The target was elongation factor P from Francisella tularensis.

Target sequence: MASYSTNEFKGGLKVLIDGNPMVIVENEFVKPGKGQAFNRVKLKNLLNDRVVEKTFKSGESVEAADVEELTTVYSYFDGDSYVFMHPETFEQYMVSEEALGETKKWLKDQDEYQVILFNGQPISIIAANFVNLEIIETDPGLKGDTAGTGGKPATLSTGAVVRVPLFVQTGEIIKVDTRTSTYVSRVKD

Starting nanobody, numbered sequentially along the chain: DVQLVESGGGLVQAGGSLRLSCAASGFTFSDAAMYWGRQAPGKGREWVSFIKDDGSFTAYASSVKGRFTISRDNAKNTLYLQMNNLKPEDTALYYCAKSSEIGPGRYIPSWGQGTQVTVSS

Here is the predicted structure of the unmutated complex.
Amino acid sequence: MASYSTNEFKGGLKVLIDGNPMVIVENEFVKPGKGQAFNRVKLKNLLNDRVVEKTFKSGESVEAADVEELTTVYSYFDGDSYVFMHPETFEQYMVSEEALGETKKWLKDQDEYQVILFNGQPISIIAANFVNLEIIETDPGLKGDTAGTGGKPATLSTGAVVRVPLFVQTGEIIKVDTRTSTYVSRVKD
Amino acid sequence: DVQLVESGGGLVQAGGSLRLSCAASGFTFSDAAMYWGRQAPGKGREWVSFIKDDGSFTAYASSVKGRFTISRDNAKNTLYLQMNNLKPEDTALYYCAKSSEIGPGRYIPSWGQGTQVTVSS
Repeated sequence: MASYSTNEFKGGLKVLIDGNPMVIVENEFVKPGKGQAFNRVKLKNLLNDRVVEKTFKSGESVEAADVEELTTVYSYFDGDSYVFMHPETFEQYMVSEEALGETKKWLKDQDEYQVILFNGQPISIIAANFVNLEIIETDPGLKGDTAGTGGKPATLSTGAVVRVPLFVQTGEIIKVDTRTSTYVSRVKD
Repeated sequence: DVQLVESGGGLVQAGGSLRLSCAASGFTFSDAAMYWGRQAPGKGREWVSFIKDDGSFTAYASSVKGRFTISRDNAKNTLYLQMNNLKPEDTALYYCAKSSEIGPGRYIPSWGQGTQVTVSS
């Protein structure tokens, strides 16, 4: 059983905490003037995306989690599952709509996605931080109801809806931040 | 042994048509979902089309939708790809494949040898 001590902690390390697969997102080594050194660690739970903070005394160990992150290419929906394919081995990962979650909004044929495996099973799919998508329809918006929101809704080629500035038109390709579901810019080809 | 033999490739002018065939043996063809993939020179392999075991569901990559049609004849153990309105970017080695489950949510392909399609401008 592989384990890590606190001197091995770094961002990206995959650990098992109370049976949950976690990734270290921040690690701070603290050497107080008095008392034992410790690590203040922020961990992201890979099953639910919650971030927790835990403190580990210097020299404590945690179990390694069997977590893999694989770059795959989105291939197709088979009528039941979304199919992602490894670009070199062509292994297929069948992912439910539930496991795909919000990433479905950004799903584009032949784009790359990270498949997260825990104990060999696909548990989540991660899109790139930014995606370029075509607007297939944009509404002129509601007159007199624009306070505090700005812009108008636009339907993208994936079916997702984002708000865009009033000058943006149907047929344009826009850059979207997938983490916030927000318009970033128009894209020059 | 799973055996998949593609045929029907060749050189064709842009706007032309080809029909690819994939002869299958070594497994119960009517129980297997099948797909076509392709690989252009210097690029990774990509999927093209998918068909369920009974033909009740089909899917296509957006780059070929409306131009390509996948079909199967379970009595002849043969998978087909009708390719119409071919473009130079369709130039690739085309492979048929069978997927086999190796665990929950995980499958591996069995590939044919491939048949070359070259579309001249």

All structures and shifts in binding described here were computed, not measured.

Step 1 was Ile102→Gly + Pro104→Gly in the nanobody's CDR3, where Ile102 had grazed target Glu91 and Pro104 had rested against target Gln121. Computed binding went down, and the starting design remained the parent. Gly102 made no lasting contact, Gly104 formed a backbone hydrogen bond to Gln121, and binder Arg106 lost its hold on target Tyr93 and Gly120. Two glycines probably made the loop more flexible and costlier to order.

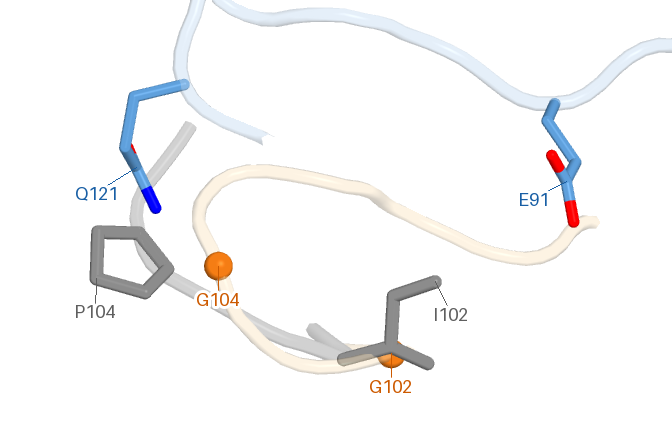
Ile102→Gly and Pro104→Gly near target Glu91 and Gln121, with old side chains gray, new ones orange and target residues blue. Dashes in these pictures mark polar contacts in a single prediction; some don't hold up in repeat predictions, and the text doesn't count them.

Step 2 tried Phe57→Leu + Gly105→Ile + Tyr107→Met. Phe57 in CDR2 had covered target Phe77, Asp78 and Gly79, while Gly105 and Tyr107 had paired backbone to backbone with target Met94 and Gln92, respectively. The variant ranked about level with the parent and was not kept. The nanobody shifted, so that Ile105 paired with target Gln92 and Met107 with target Phe90. Leu57 reached only Asp78, and binder Lys52 lost its salt bridge to target Asp80. New hydrophobic contacts along the strand may have offset these losses.

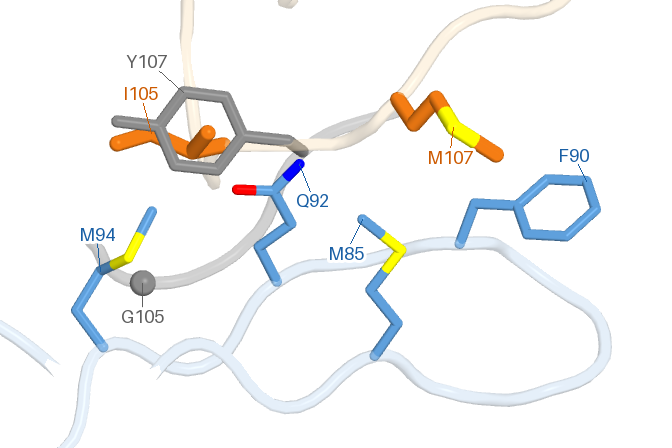
Gly105→Ile and Tyr107→Met by target Met85, Phe90, Gln92 and Met94, with the old binder laid onto the new pose.

Step 3 combined Gly105→Ile + Arg106→Thr. Next to Gly105's bond with target Met94, Arg106 had formed a salt bridge to target Glu91, lain against Tyr93 and Pro122, and hydrogen-bonded to the Gly120 backbone. The pair was expected to reduce affinity sharply. No reliable complex emerged, but crowding the strand pairing while removing the arginine's contacts was a plausible cause.

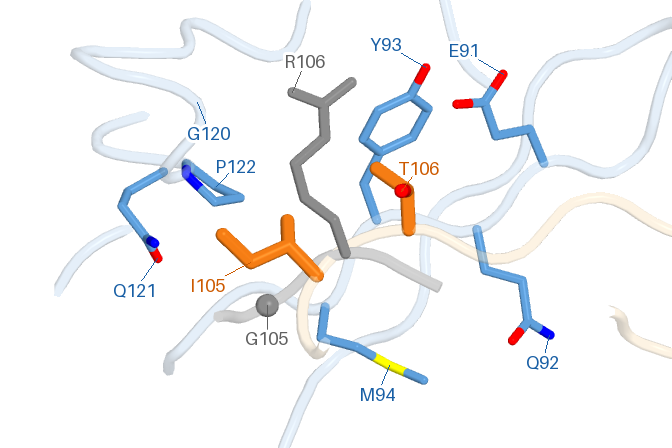
Gly105→Ile and Arg106→Thr near target Glu91, Tyr93, Met94 and Pro122.

In step 4, Lys52→Arg + Arg106→Gln replaced the salt-bridge partners of target Asp80 and Glu91. This design ranked lower. Arg52 kept its bridge and added a hydrogen bond to the target's Asp78 backbone. Gln106 still reached target Tyr93 and Gly120, but no longer Glu91 or Pro122. Losing the positive charge beside Glu91 was the likelier cost, although neither change was tested alone.

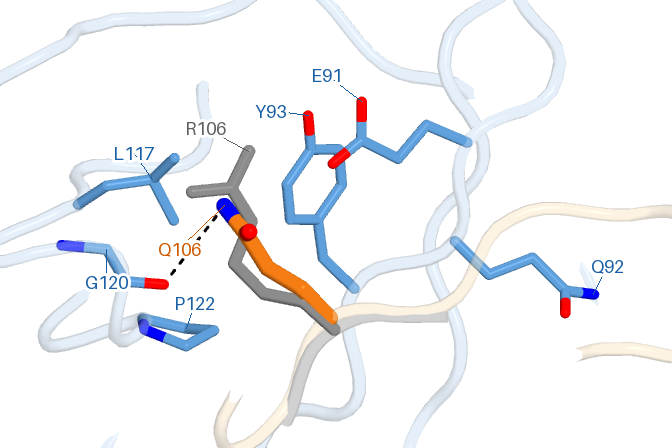
Arg106→Gln among target Glu91, Tyr93, Gly120 and Pro122.

Step 5 introduced Ala59→Leu + Ser99→Thr + Gly105→Val. Ala59 had touched target Tyr76, Ser99 had hydrogen-bonded to target Gln92, and Gly105 had paired with target Met94. Computed binding fell steeply, and the nanobody could not be placed with confidence. All three changes added bulk at contact points, so crowding may have been responsible.

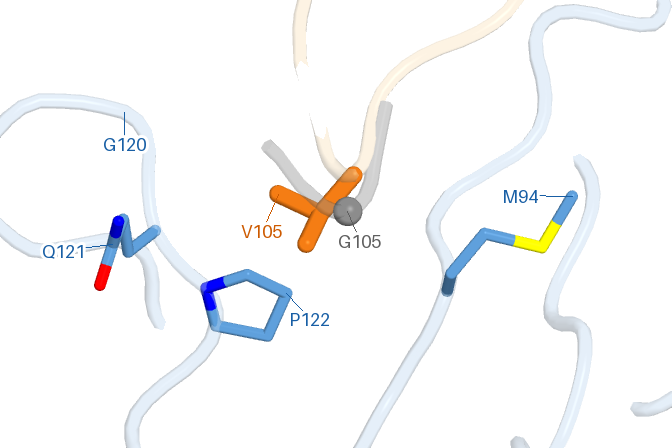
Gly105→Val beside target Met94, Gly120, Gln121 and Pro122.

Step 6, Gly105→Met + Arg106→Thr, again altered the partners of target Met94 and Glu91. The result was expected to be a far weaker binder. Its position on the target was uncertain, as in step 3, suggesting that an unbranched side chain at 105 could not rescue a loop lacking both the glycine and the arginine.

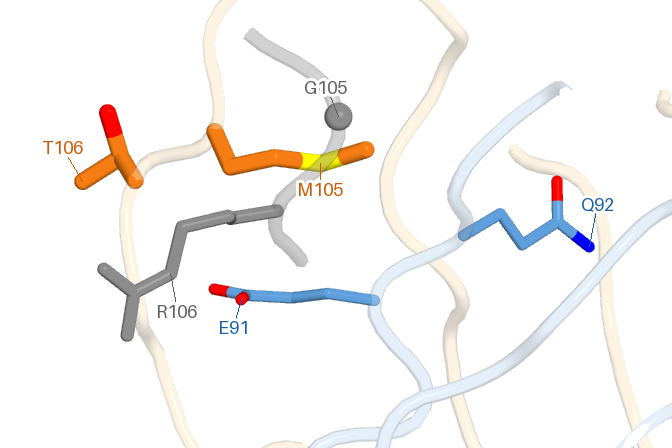
Gly105→Met and Arg106→Thr near target Glu91 and Gln92, with the old binder laid onto the new pose.

Step 7 made Ala32→Ser + Met34→Leu + Ile102→Leu. The first two residues, in CDR1, had no persistent target contact, and Ile102 had only brushed target Glu91. The variant ranked far lower. It gave no trustworthy binding geometry, and the old contacts did not explain so large an effect.

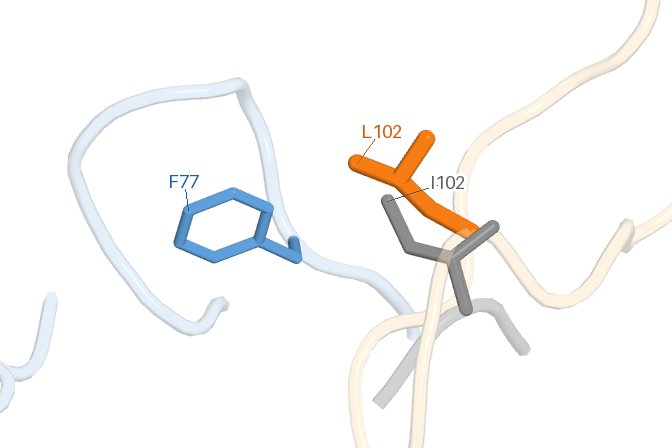
Ile102→Leu and target Phe77, with the old binder laid onto the new pose.

Step 8 paired Met34→Leu + Tyr107→Phe. Met34 had not engaged the target, whereas Tyr107 had bonded to the backbone of target Gln92 and leaned on target Met94. Computed binding went up slightly, and this design became the parent. Phe107 kept both contacts, Leu34 made none, and neighboring Tyr35 gained a hydrogen bond to target Gln92. That bond may have helped, but the small gain could not be assigned to either change.

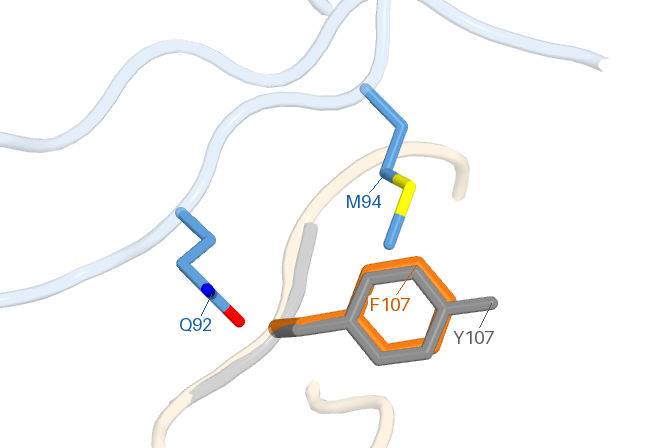
Tyr107→Phe against target Gln92 and Met94.

Step 9 tested Phe50→Val + Pro104→Tyr. Phe50 in CDR2 had spanned target Tyr76 and Asp78, and Pro104 had met target Gln121. Together the changes were expected to reduce affinity greatly. Tyr104 still touched Gln121, but Val50 reached only Tyr76. Binder Tyr35 also lost target Gln92, and the bridge from Lys52 to target Asp80 broke. Removing the aromatic ring, the rigid proline or both probably unsettled the wider interface.

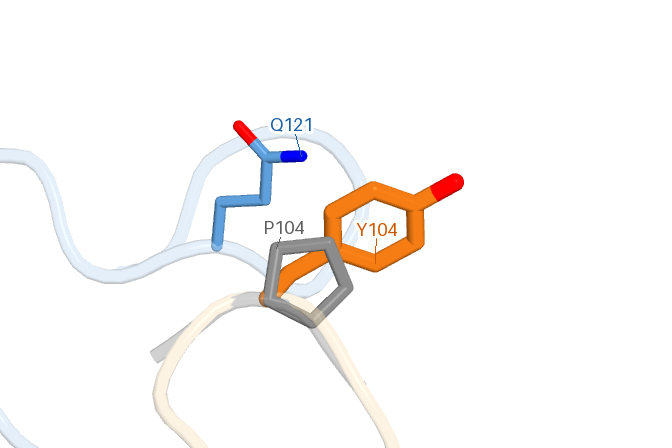
Pro104→Tyr beside target Gln121.

Step 10 brought Phe57→Tyr + Ser99→Gly, altering the ring over target Phe77 to Gly79 and a hydrogen-bond partner of target Gln92. Computed binding hardly moved, so the parent stayed. Tyr57 kept the ring's contacts and added a hydrogen bond to the Phe77 backbone, while Gly99 let go of Gln92. Gains and losses here and elsewhere seemed to cancel.

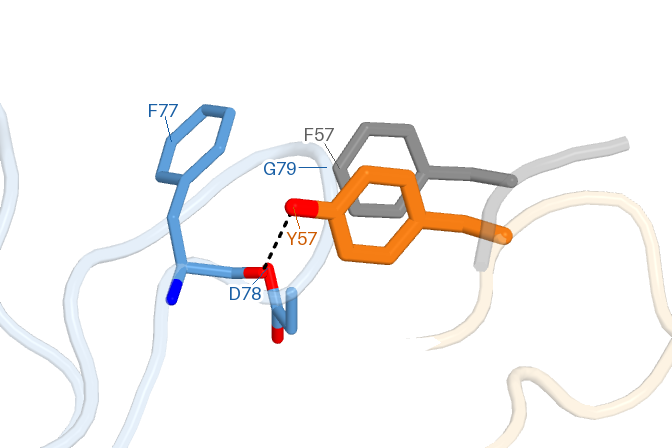
Phe57→Tyr over target Phe77, Asp78 and Gly79.

Step 11 applied Ser99→Gln + Phe107→Tyr + Ile108→Thr. Ser99 and the Phe107 backbone had both bonded to target Gln92, Phe107 had also touched target Met94, and Ile108 had no stable contact. The combination was expected to enhance affinity and became the parent. Gln99 kept the hydrogen bond, Tyr107 now lay against Gln92 as well as Met94, and framework Trp47 gained contact with target Met85. A closer fit around Gln92 may have contributed, as may a more polar residue at 108.

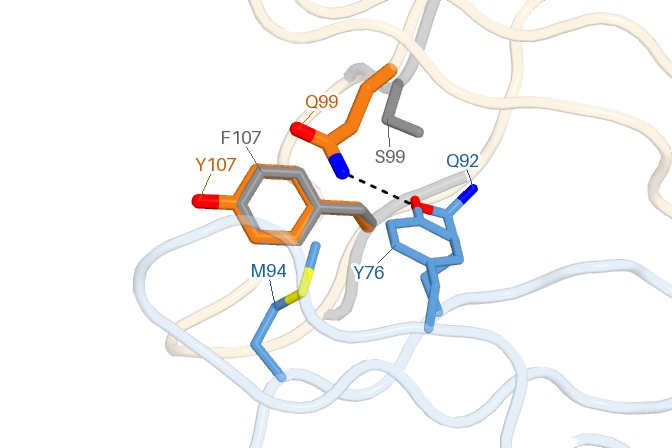
Ser99→Gln and Phe107→Tyr near target Tyr76, Gln92 and Met94.

In step 12, Ala59→Tyr + Pro109→Trp replaced two compact residues that had sat against target Tyr76 and Phe90, respectively. The design ranked far below the parent. No dependable complex was predicted. Both target rings already had aromatic partners on the nanobody, so there was probably little room for more.

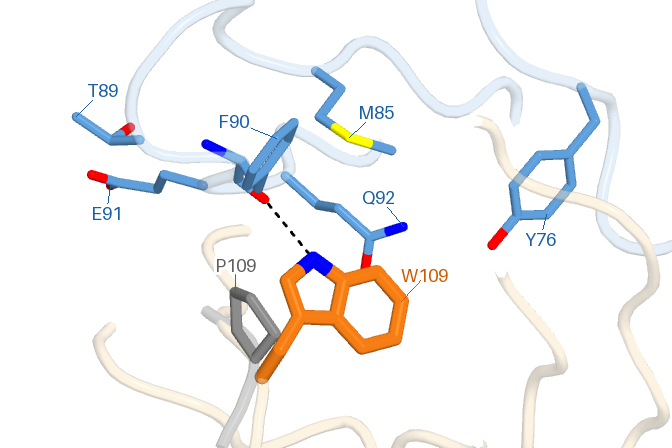
Pro109→Trp near target Tyr76, Met85, Phe90 and Gln92.

Step 13 was Ala33→Asn + Asp53→Ser, in CDR1 and CDR2, where neither residue had consistently touched the target. This variant was expected to be a stronger binder and was carried forward as the parent. The new residues made no lasting contacts either, leaving the gain unexplained, though an indirect effect on loop shape was possible.

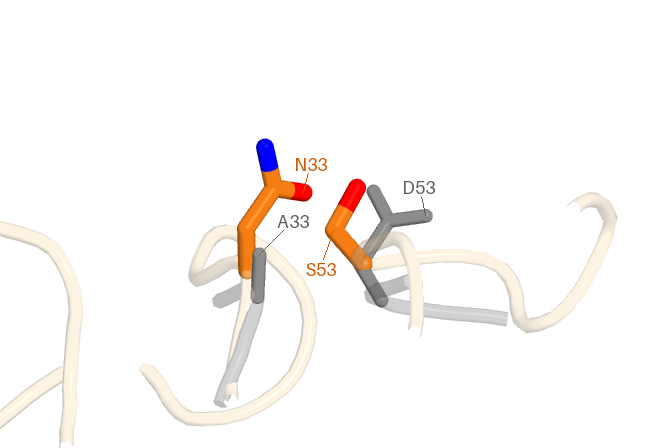
Ala33→Asn and Asp53→Ser, with no target residue close enough to draw.

Step 14 tried Asp31→Ser + Leu34→Met + Ser53→Asp, all at positions without sustained target contact. Predicted affinity was essentially unchanged, and the parent was retained. The new residues stayed off the target, while binder Trp47 gained contact with target Phe90 and Gln99 sat less snugly against target Gln92. Undoing two earlier changes at no clear cost suggested that neither Leu34 nor Ser53 was essential.

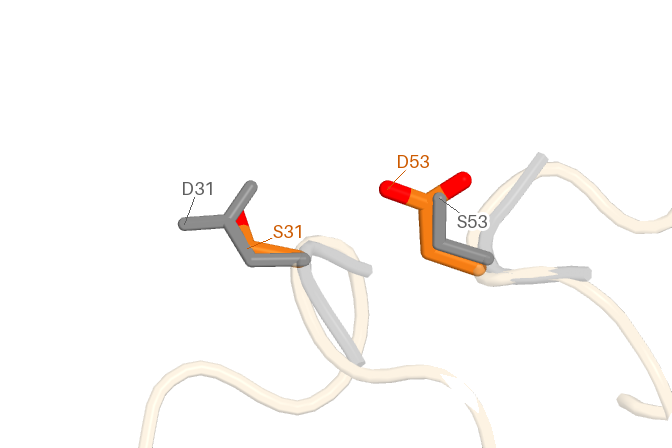
Asp31→Ser and Ser53→Asp, with no target residue within drawing range.

Step 15, Phe57→Ser + Gln99→Ser, shrank the residues lying against target Phe77 to Gly79 and target Gln92. It ranked about the same and was set aside. Ser57 hydrogen-bonded to the target's Asp78 backbone and Ser99 to Gln92, while binder Arg106 lost target Gly120 and Pro122. A polar bond apparently could stand in for the ring at 57.

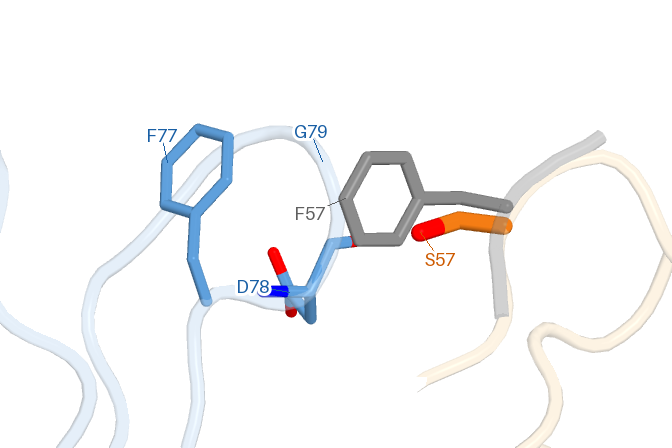
Phe57→Ser beside target Phe77, Asp78 and Gly79.

Step 16 made Leu34→Met + Ser100→Asn at two sites that had not engaged the target. Computed binding held steady, leaving the parent in place. Neither new residue formed a stable contact, and the small adjustments elsewhere presumably balanced out.

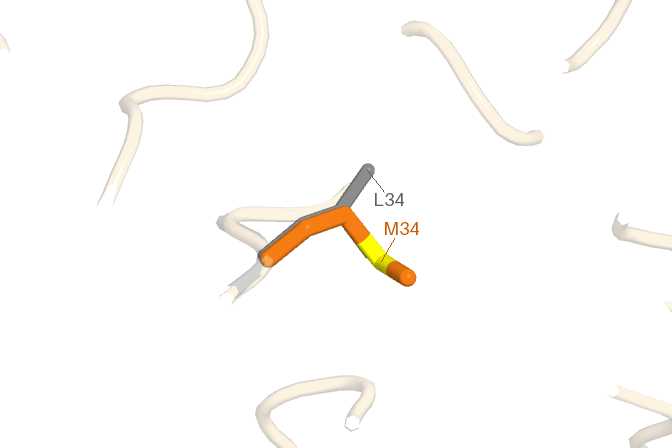
Leu34→Met, with no target residue near enough to show.

Step 17 combined Lys52→Tyr + Ile102→Arg + Pro109→Gln. Lys52 had bridged to target Asp80, Ile102 had touched target Glu91, and Pro109 had rested on target Phe90. Computed binding dropped sharply. Tyr52 bonded to the target's Asp78 backbone, Arg102 formed a salt bridge with Glu91, and Gln109 bonded to target Gln92 and the Phe90 backbone. However, the Asp80 bridge vanished, and binder Tyr35 and Trp47 lost target Gln92 and Met85, respectively. Polar groups must shed water to pair up, so the new bonds may not have repaid what was lost.

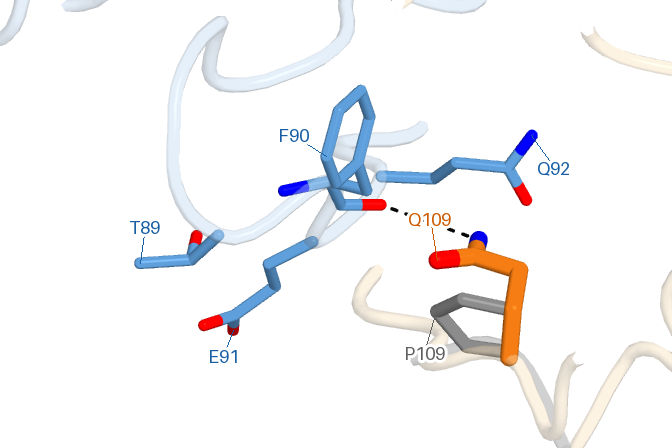
Pro109→Gln beside target Thr89, Phe90, Glu91 and Gln92.

The best design overall came from step 13 and carried Ala33→Asn + Met34→Leu + Asp53→Ser + Ser99→Gln + Ile108→Thr. It ranked far higher than the start, and its interface was predicted with moderate confidence.

Final nanobody sequence: DVQLVESGGGLVQAGGSLRLSCAASGFTFSDANLYWGRQAPGKGREWVSFIKSDGSFTAYASSVKGRFTISRDNAKNTLYLQMNNLKPEDTALYYCAKQSEIGPGRYTPSWGQGTQVTVSS

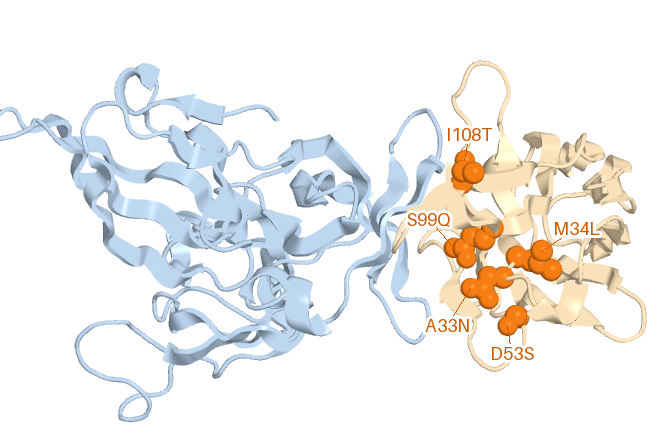
The final complex, with the target pale blue, the binder pale orange and side chains that differ from the start as orange spheres.

For this target, the predictions favored a CDR3 whose backbone paired with target Met94 and Gln92 through Gly105 and an aromatic residue at 107. Between them, Arg106 offered a positive charge to target Glu91 and a long side chain to target Tyr93 and Pro122. Target Gln92 suited hydrogen-bonding partners such as Tyr35 and Gln99. The target's exposed rings suited a mix of aromatic and compact residues: binder Trp47, Phe50 and Ala59 around Tyr76, and binder Pro109 and Trp111, with Arg45, around Phe90. A positive residue at binder position 52 complemented target Asp80, although one shifted pose managed without that bridge. Position 57 accepted varied side chains, and positions outside the interface were worth exploring.

Because changes always came in groups, the warnings apply to combinations. The predictions disfavored those that removed binder Arg106, shrank Phe50, replaced Ile102, Pro104 or Pro109, or put bulk at 59. Larger residues at 105 were tolerated only when the strand pairing shifted, and added polar bonds were no advantage where established contacts were lost.